# A nanobody against an Actinomycetes carrier domain-containing protein

The target is a carrier domain-containing protein from Actinomycetes.

Target sequence: MSAPVASAAAVTVADRVRVALRLQFGALVDPVGADDLLSDALGDRYDSLAALECVCRIESTFGIEVDFVEHDIRHHFSTLRLIAEFVAERLEDLAVLGGATDS

Starting nanobody: QVQLVESGGGLVQAGGSLRLSCAASGSLDGLLGMGWYRQAPGKQRELVAVIFITGSLFYADSVEGRSTISSDNAKNTVYLQLSSLKPEDTAVYYCNAAIGHPSNPFDFRRYWGQGTQVTVSS

Predicted structure:
């Protein structure tokens, strides 16, 4: 999927993901591009405790549970774009189970 | 290897309070945090509150102001105090622990308890 021509739902999710990470990491997230590796961009700030907090913020923000057994979370949480895509897919799955959806 | 046992659930009237407890045992080397999730019938399990090993706290918006998470490190026990309870708080509440290596993002495992039922009547 090419950047910025994603669906309206995915674009909205991407904005909310960036806001969520900014709450955790502050202004350090502002220069981070959507395809930049978070581990490179944040360096020592992106340790195991920070990763757990990031998962918790994403779960709370979007009302989902991140399942490390079912999904390769190390991959899905490696960039802002991949987080947004993972979340959008989870929300689409929940909407299909609960009714009509657009994706 | 890690065991989590919840207690303190039950039936309570709306507006009431409950204190949930989660006792952890086994190998806790590498503990990153402990917390509470809940699952109402027909819904996804959702985060309620987490206390990180640093002492930092995280609360879901739905319970902020109505819940307090705390720990007793001498007993390896985490508590969730719920107050001003509403019927929509009815759920099975699960204790969770995250254990892993401090420097390897996402190289941690989550352990879950069996859950304790909280039922809030109107």
């Amino acid at each position: 999927m090419s950047a910025p021509v994603a669906s309206a739902a995915a674009v909205t999710v991407a904005d909310r993901v960036r806001v969520a990470l900014r709450l955790q990491f502050g202004a350090l997230v502002d220069p981070v591009g959507a395809d930049d590796l978070l581990s490179d961009a944040l360096g020592d700030r992106y340790d195991s405790l920070a990763a757990l907090e990031c998962v918790c913020r994403i779960e709370s923000t979007f009302g989902i549970e991140v399942d490390f057994v079912e999904h390769d979370i190390r991959h899905h949480f490696s960039t802002l774009r991949l987080i947004a895509e993972f979340v959008a897919e989870r929300l689409e799955d929940l909407a299909v189970l609960g009714g009509a959806t657009d994706s | 290897q890690v065991q989590l046992v919840e207690s303190g659930g039950g039936l309570v009237q709306a507006g009431g309070s409950l204190r949930l407890s989660c006792a952890a045992s086994g190998s806790l080397d590498g503990l990153l945090g402990m917390g509470w999730y809940r699952q109402a019938p027909g819904k996804q399990r959702e985060l309620v509150a987490v206390i990180f090993i640093t002492g930092s706290l995280f609360y879901a918006d739905s319970v902020e102001g109505r819940s307090t998470i705390s720990s007793d490190n001498a007993k390896n026990t985490v508590y969730l105090q719920l107050s001003s309870l509403k019927p929509e708080d009815t759920a099975v509440y699960y204790c969770n622990a995250a254990i892993g290596h401090p420097s390897n993002p996402f190289d941690f495992r989550r352990y879950w308890g069996q859950g304790t039922q909280v039922t809030v009547s109107s």

Every structure here is predicted, and every verdict on binding is computed from those structures rather than measured.

## The CDR3 loop

We begin with P102S in the binder's CDR3, numbering sequentially along each chain. Honestly, the prediction looks like a wash. P102 makes a backbone hydrogen bond to target S48, while serine only grazes that residue. That bond seems dispensable, and the starting design remains the baseline.

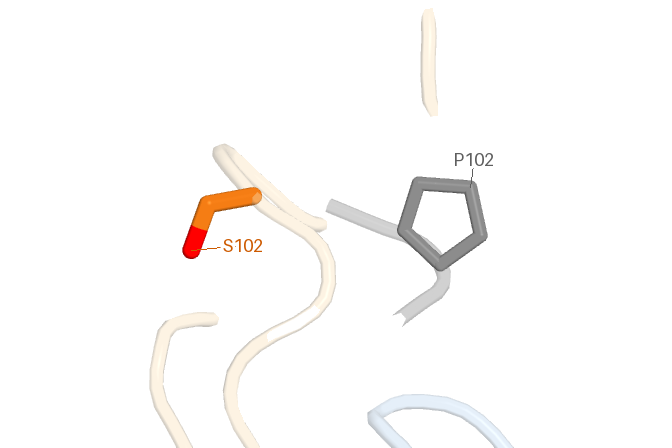
P102S, with the old binder overlaid on the new pose and no target residue near enough to draw; close-ups show old side chains in gray, new ones in orange and target residues in blue. In every panel, a dashed line is a polar contact in that particular model; a bond that most other predictions lack is treated as absent in the text.

Step two, A98V with F106Y, both in CDR3: a probable wash on the target. Valine keeps alanine's contact with target L52 and adds F68. Tyrosine holds target Y46, A51 and R74 but gives up V55, F68, I73 and F77, perhaps because its hydroxyl suits that greasy pocket poorly. Gain and loss may cancel, and we keep neither replacement.

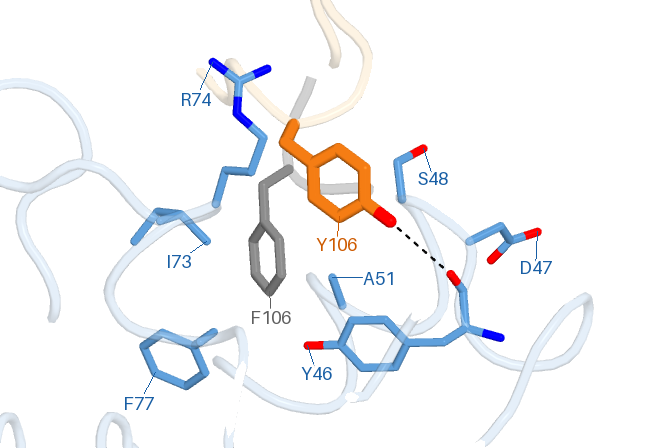
F106Y among target Y46, A51, I73, R74 and F77.

In our calculations, P102Y with F108N is predicted to weaken binding. Y102 makes no lasting contact. F108 lies against target A51, L52 and F68, whereas the smaller, polar asparagine reaches only F68. Uncovering that hydrophobic patch is a plausible cost, though the tyrosine may contribute.

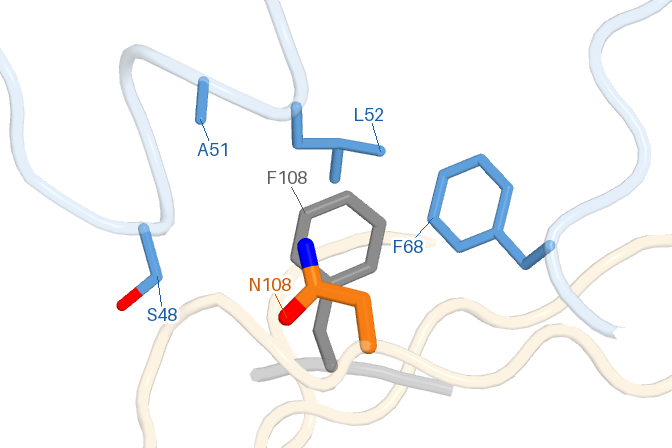
F108N beside target S48, A51, L52 and F68.

Next to the baseline, the F106L and F108P variant is expected to bind far worse. L106 retains target Y46 and R74, forming a backbone hydrogen bond with the latter, but leaves the hydrophobic pocket. P108 keeps only target F68. Removing both rings probably strips away too much packing, and proline may also distort the loop.

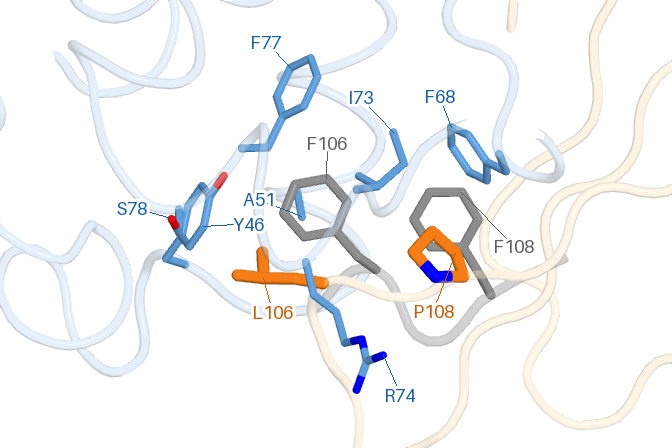
F106L and F108P with target Y46, A51, F68, I73, R74 and F77.

## CDR2 against the target helix

All told, F52I with T54E, both in CDR2, is predicted to bind much as before. Isoleucine preserves phenylalanine's packing on target L52 and E53 but loses L49, which E54 touches just as threonine does. A fairly large aliphatic group apparently can stand in for the ring. The baseline stays.

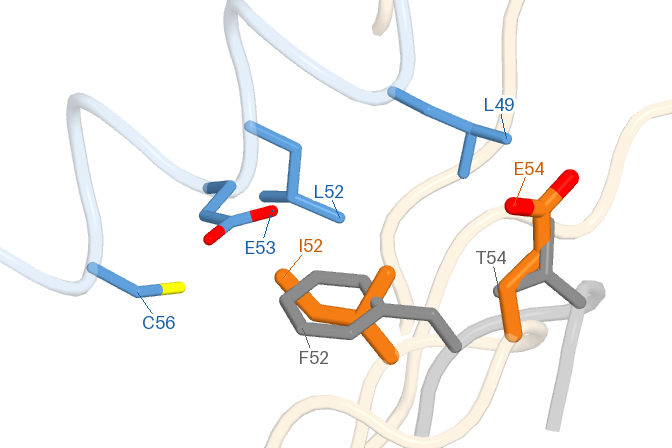
F52I and T54E facing target L49, L52, E53 and C56.

Now V50P with F52V. Honestly, the modelled binding looks like a step backward. P50 settles against target C56, which valine hardly reaches. But V52 loses target L52 and E53 and only brushes L49. Valine may be too short where isoleucine suffices, although a proline in this strand could also be to blame.

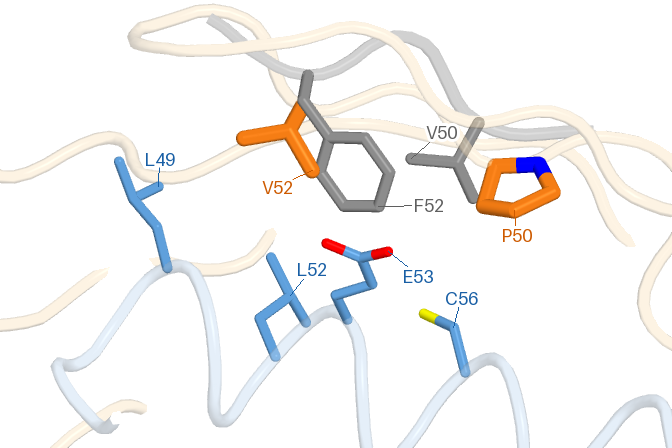
V50P and F52V facing target L49, L52, E53 and C56.

## Along CDR3 and across to CDR1

P102Y with R110N on the target: probable impairment. This time Y102 keeps a backbone hydrogen bond to target S48. R110, near the end of CDR3, forms a salt bridge with target E59 and a hydrogen bond to the V66 backbone; asparagine trades both for contact with F68. Lost charge and reach are the likely explanation, though the pair isn't separated.

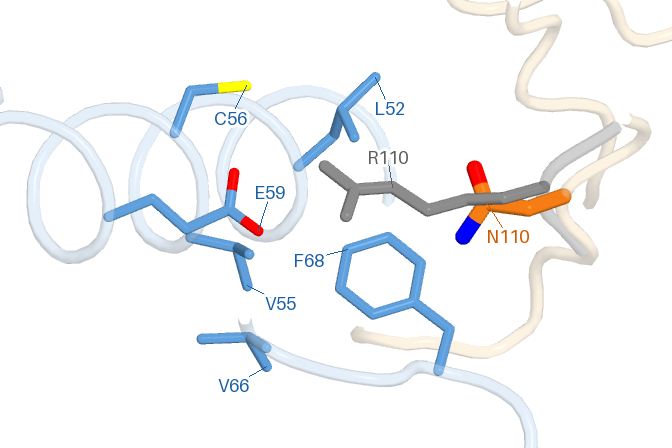
R110N near target V55, E59, V66 and F68.

For P105S in CDR3, our calculations predict essentially unchanged binding. Proline rests on target D47, while serine merely skims S48. That loop contact seems to matter little, and we leave the baseline alone.

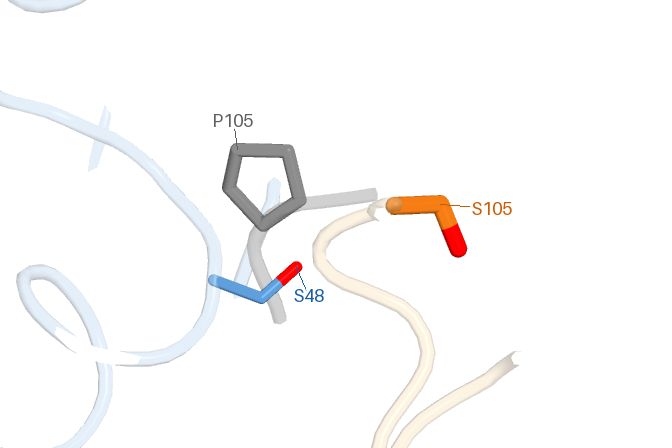
P105S near target S48, with the old binder overlaid on the new pose.

Compared with the baseline, L32F in CDR1 together with F106I is predicted to bind far worse. F32 extends leucine's contact with target S48 to L49 and L52. I106 keeps target A51 and R74 and gains a backbone hydrogen bond to S48, but loses Y46 and the deeper pocket. Tyrosine gives up that depth without an overall penalty, so isoleucine's branched shape or crowding by F32 may matter.

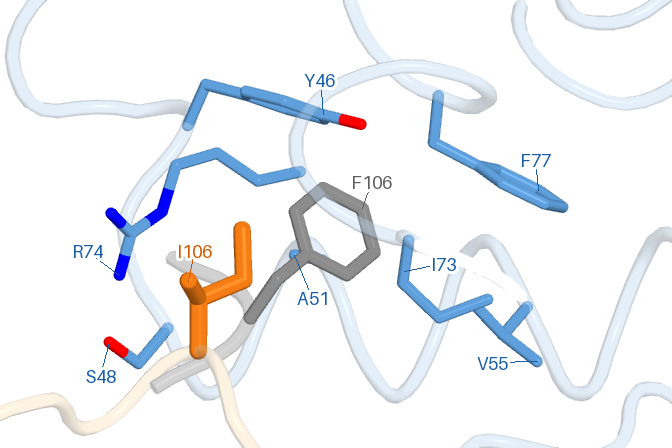
F106I with target Y46, S48, A51, V55, I73, R74 and F77.

## Position 58 in CDR2

All told, F58W is expected to bind more weakly. F58 lies across target C56, R57 and S60; tryptophan keeps the last two and loses C56. This is a lone replacement, so the cost belongs to it, perhaps because the larger ring sits poorly against the helix.

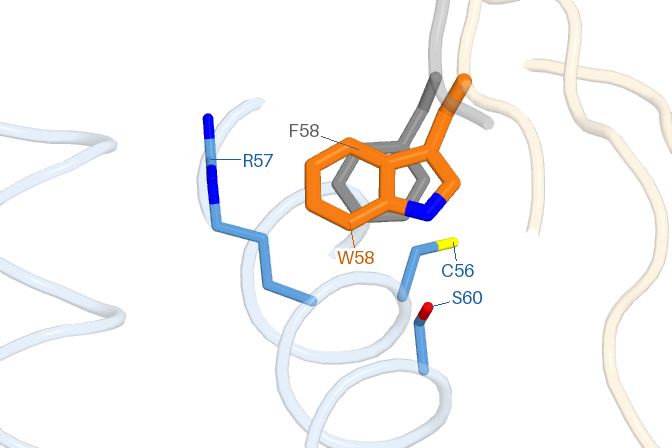
F58W over target C56, R57 and S60.

And L32K with F58S? Honestly, it looks like a wash in the models. Lysine shifts position 32 from target S48 to L52. S58 makes only glancing contact with target R57 and S60, while the binder's framework L47 picks up S60. With so much packing gone, the contacts don't readily explain the tie. The baseline is unchanged.

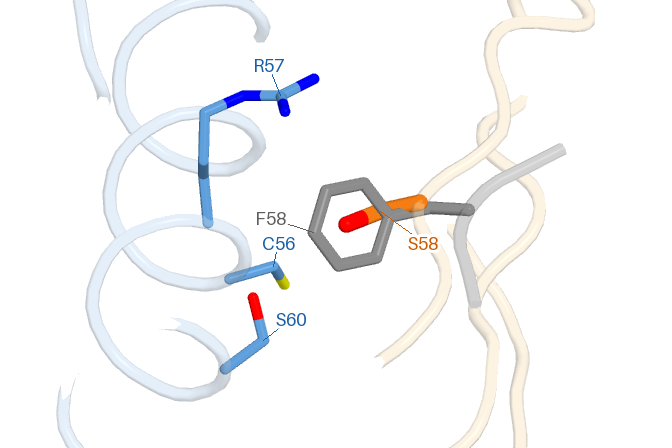
F58S over target C56, R57 and S60.

## Around target S48

G100E in CDR3: a probable improvement on the target. Glycine has no stable contact, whereas glutamate hydrogen-bonds to target S48 near the start of a helix. Binder L32 also gains target L49, while binder F108 loses L52. A carboxylate is a good acceptor for serine, and replacing glycine may steady the loop. This becomes the baseline.

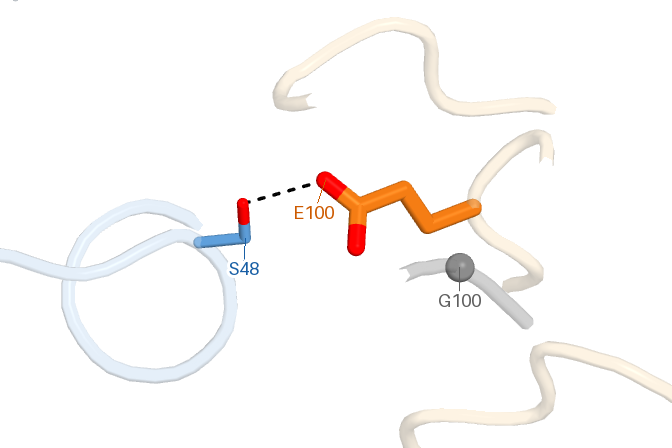
G100E beside target S48.

Our calculations have L32T with E100P weakening binding sharply. Threonine keeps the contacts that L32 now makes with target L49 and L52. Proline gives up the hydrogen bond to target S48, and binder R110 loses its bond to the target V66 backbone. That more distant loss suggests the proline may disturb CDR3 more widely.

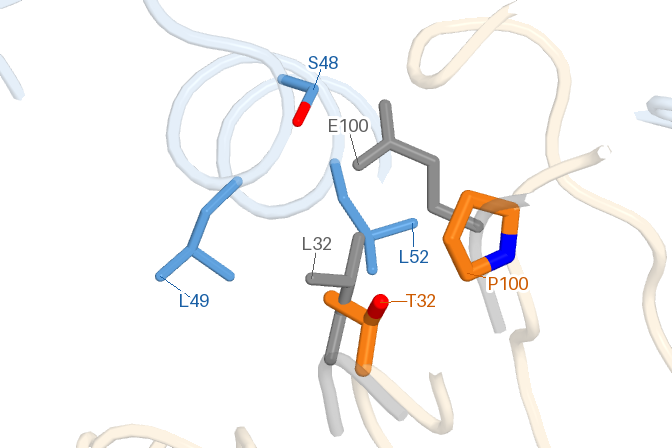
L32T and E100P with target S48, L49 and L52.

Next to the baseline, A98G with E100Q is modelled as binding far worse. Glutamine still hydrogen-bonds to target S48, but G98 nearly loses alanine's contact with L52. The missing methyl, extra flexibility or lost charge could each contribute. Evidently the hydrogen bond alone isn't enough.

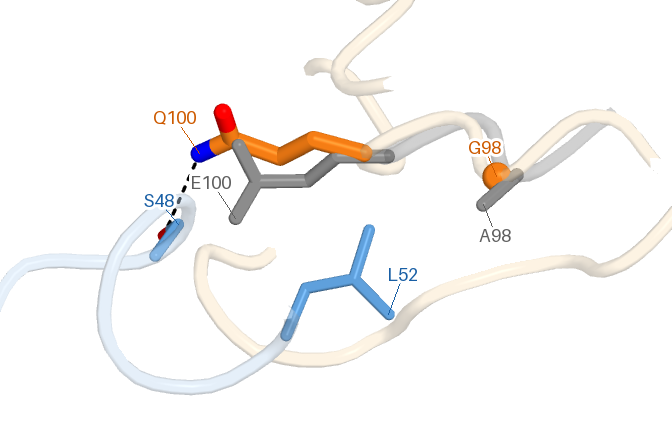
A98G and E100Q with target S48 and L52.

All told, S56N in CDR2 with F106K is predicted to bind more strongly. Neither residue at 56 makes steady contact here. In this baseline, F106 already sits outside the deep pocket, against target D47, S48, A51 and R74. Lysine packs along target Y46, S48 and A51, hydrogen-bonding to the Y46 backbone and, through its own backbone, to S48. Binder D107 also gains packing on target R74. A long chain with a polar tip plausibly suits this rim, though we can't divide the credit. Both replacements enter the baseline.

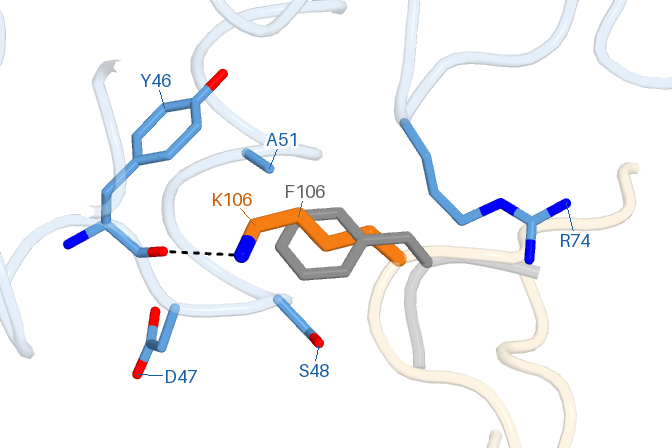
F106K with target Y46, D47, S48, A51 and R74.

## CDR2 and the flanks of CDR3

We come to F58L with R109H in CDR3. Honestly, the prediction looks like a step backward. Leucine keeps target C56 and R57 but loses S60. Position 109 hardly meets target F68 before or after. Binder K106 loses packing on target S48, and binder F108 on I73, so the cost may be indirect.

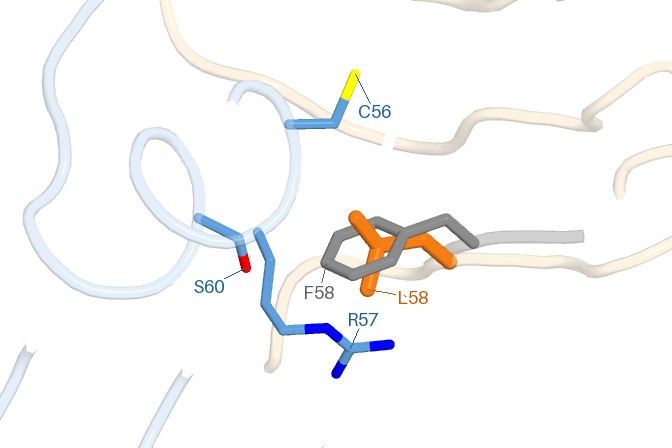
F58L over target C56, R57 and S60.

A98L with D107Y on the target: a probable impairment, and a large one. Leucine touches target F68 in place of L52, perhaps because it is too bulky for alanine's spot. D107 has a salt bridge to target R74, whereas tyrosine finds no steady partner. Binder K106 also lets go of target Y46. Either replacement could be unsettling the loop.

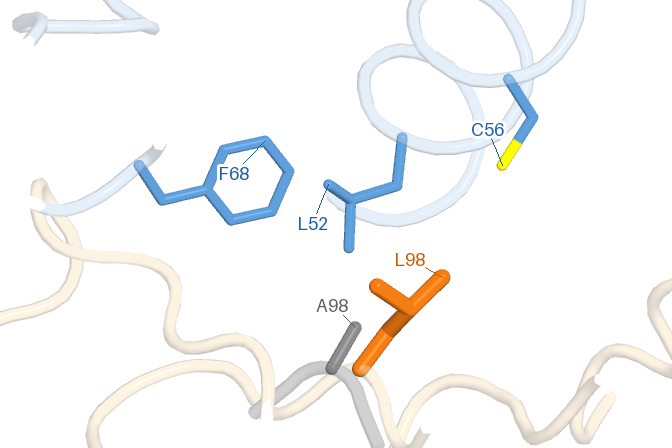
A98L near target L52, C56 and F68.

In our calculations, T54D with A98V is predicted to strengthen binding. Aspartate packs against target L49, which threonine scarcely reaches in this baseline. Valine again keeps target L52 and adds F68, and binder V50 closes onto target C56. Snugger hydrophobic filling is a reasonable guess, but valine's earlier pairing was a wash, so partner and background may matter. We carry both forward.

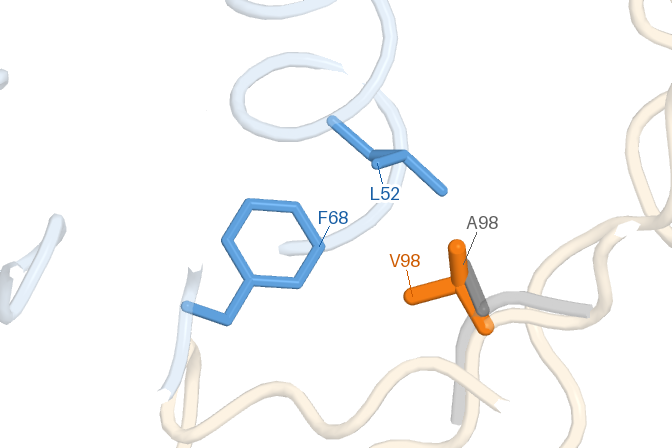
A98V with target L52 and F68.

Against this baseline, F58L with K106F is expected to bind about equally well. L58 again loses target S60. Phenylalanine gives up lysine's hydrogen bond to target Y46 and rests on D47, S48, A51 and R74. Binder D107 loses its salt bridge, and binder D54 comes close to the like-charged target E53. New contacts may compensate: binder N56 meets target E53, and binder P105 makes a backbone hydrogen bond to R74. We keep the baseline.

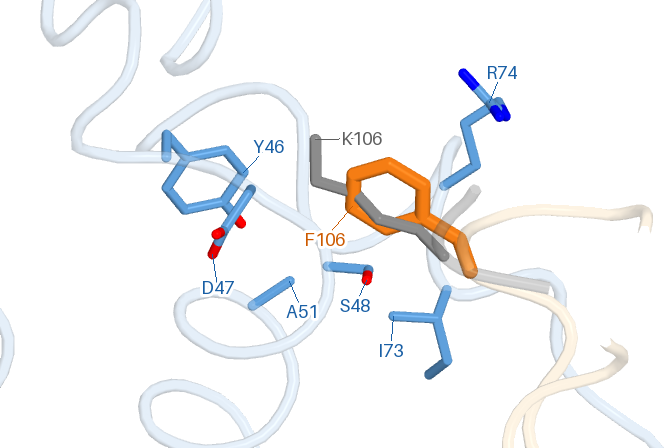
K106F with target Y46, D47, S48, A51, I73 and R74.

## The interface as a whole

The best design carries T54D, S56N, A98V, G100E and F106K. It is predicted to bind far better than the start, with a confidently modelled interface.

Final nanobody: QVQLVESGGGLVQAGGSLRLSCAASGSLDGLLGMGWYRQAPGKQRELVAVIFIDGNLFYADSVEGRSTISSDNAKNTVYLQLSSLKPEDTAVYYCNAVIEHPSNPKDFRRYWGQGTQVTVSS

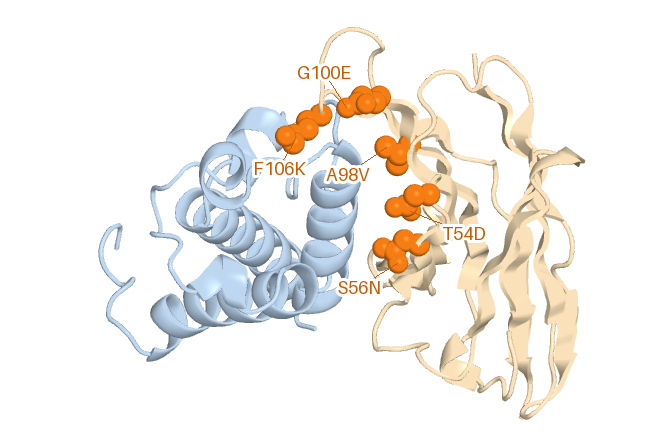
The final complex, with the target pale blue, the binder pale orange and side chains that differ from the start as orange spheres.

So what does this target want? The predictions favor hydrophobic cover over its L49, A51, L52, C56 and F68. On the binder, that means an aromatic at 108, a sizeable hydrophobe at 52 and a small one, alanine or valine, at 98, supported by L32, L47 and V50.

Around that patch, they favor matched polar groups. Binder E100 meets target S48, and it is the only gain isolated by a single replacement. Binder K106 reaches the target Y46 backbone, D107 pairs with target R74, and R110 with target E59. The untested framework residues Y37 and R45 engage target E59 and E65. Binder positions 102 and 105 tolerate serine, and 106 can be lysine or phenylalanine in a suitable setting.

The predictions disfavor tryptophan at binder position 58. With less certainty, since these replacements come in pairs, they also argue against shrinking 108, valine at 52, glycine or leucine at 98, proline at 100, leucine or isoleucine at 106, and removing the charge at 100, 107 or 110.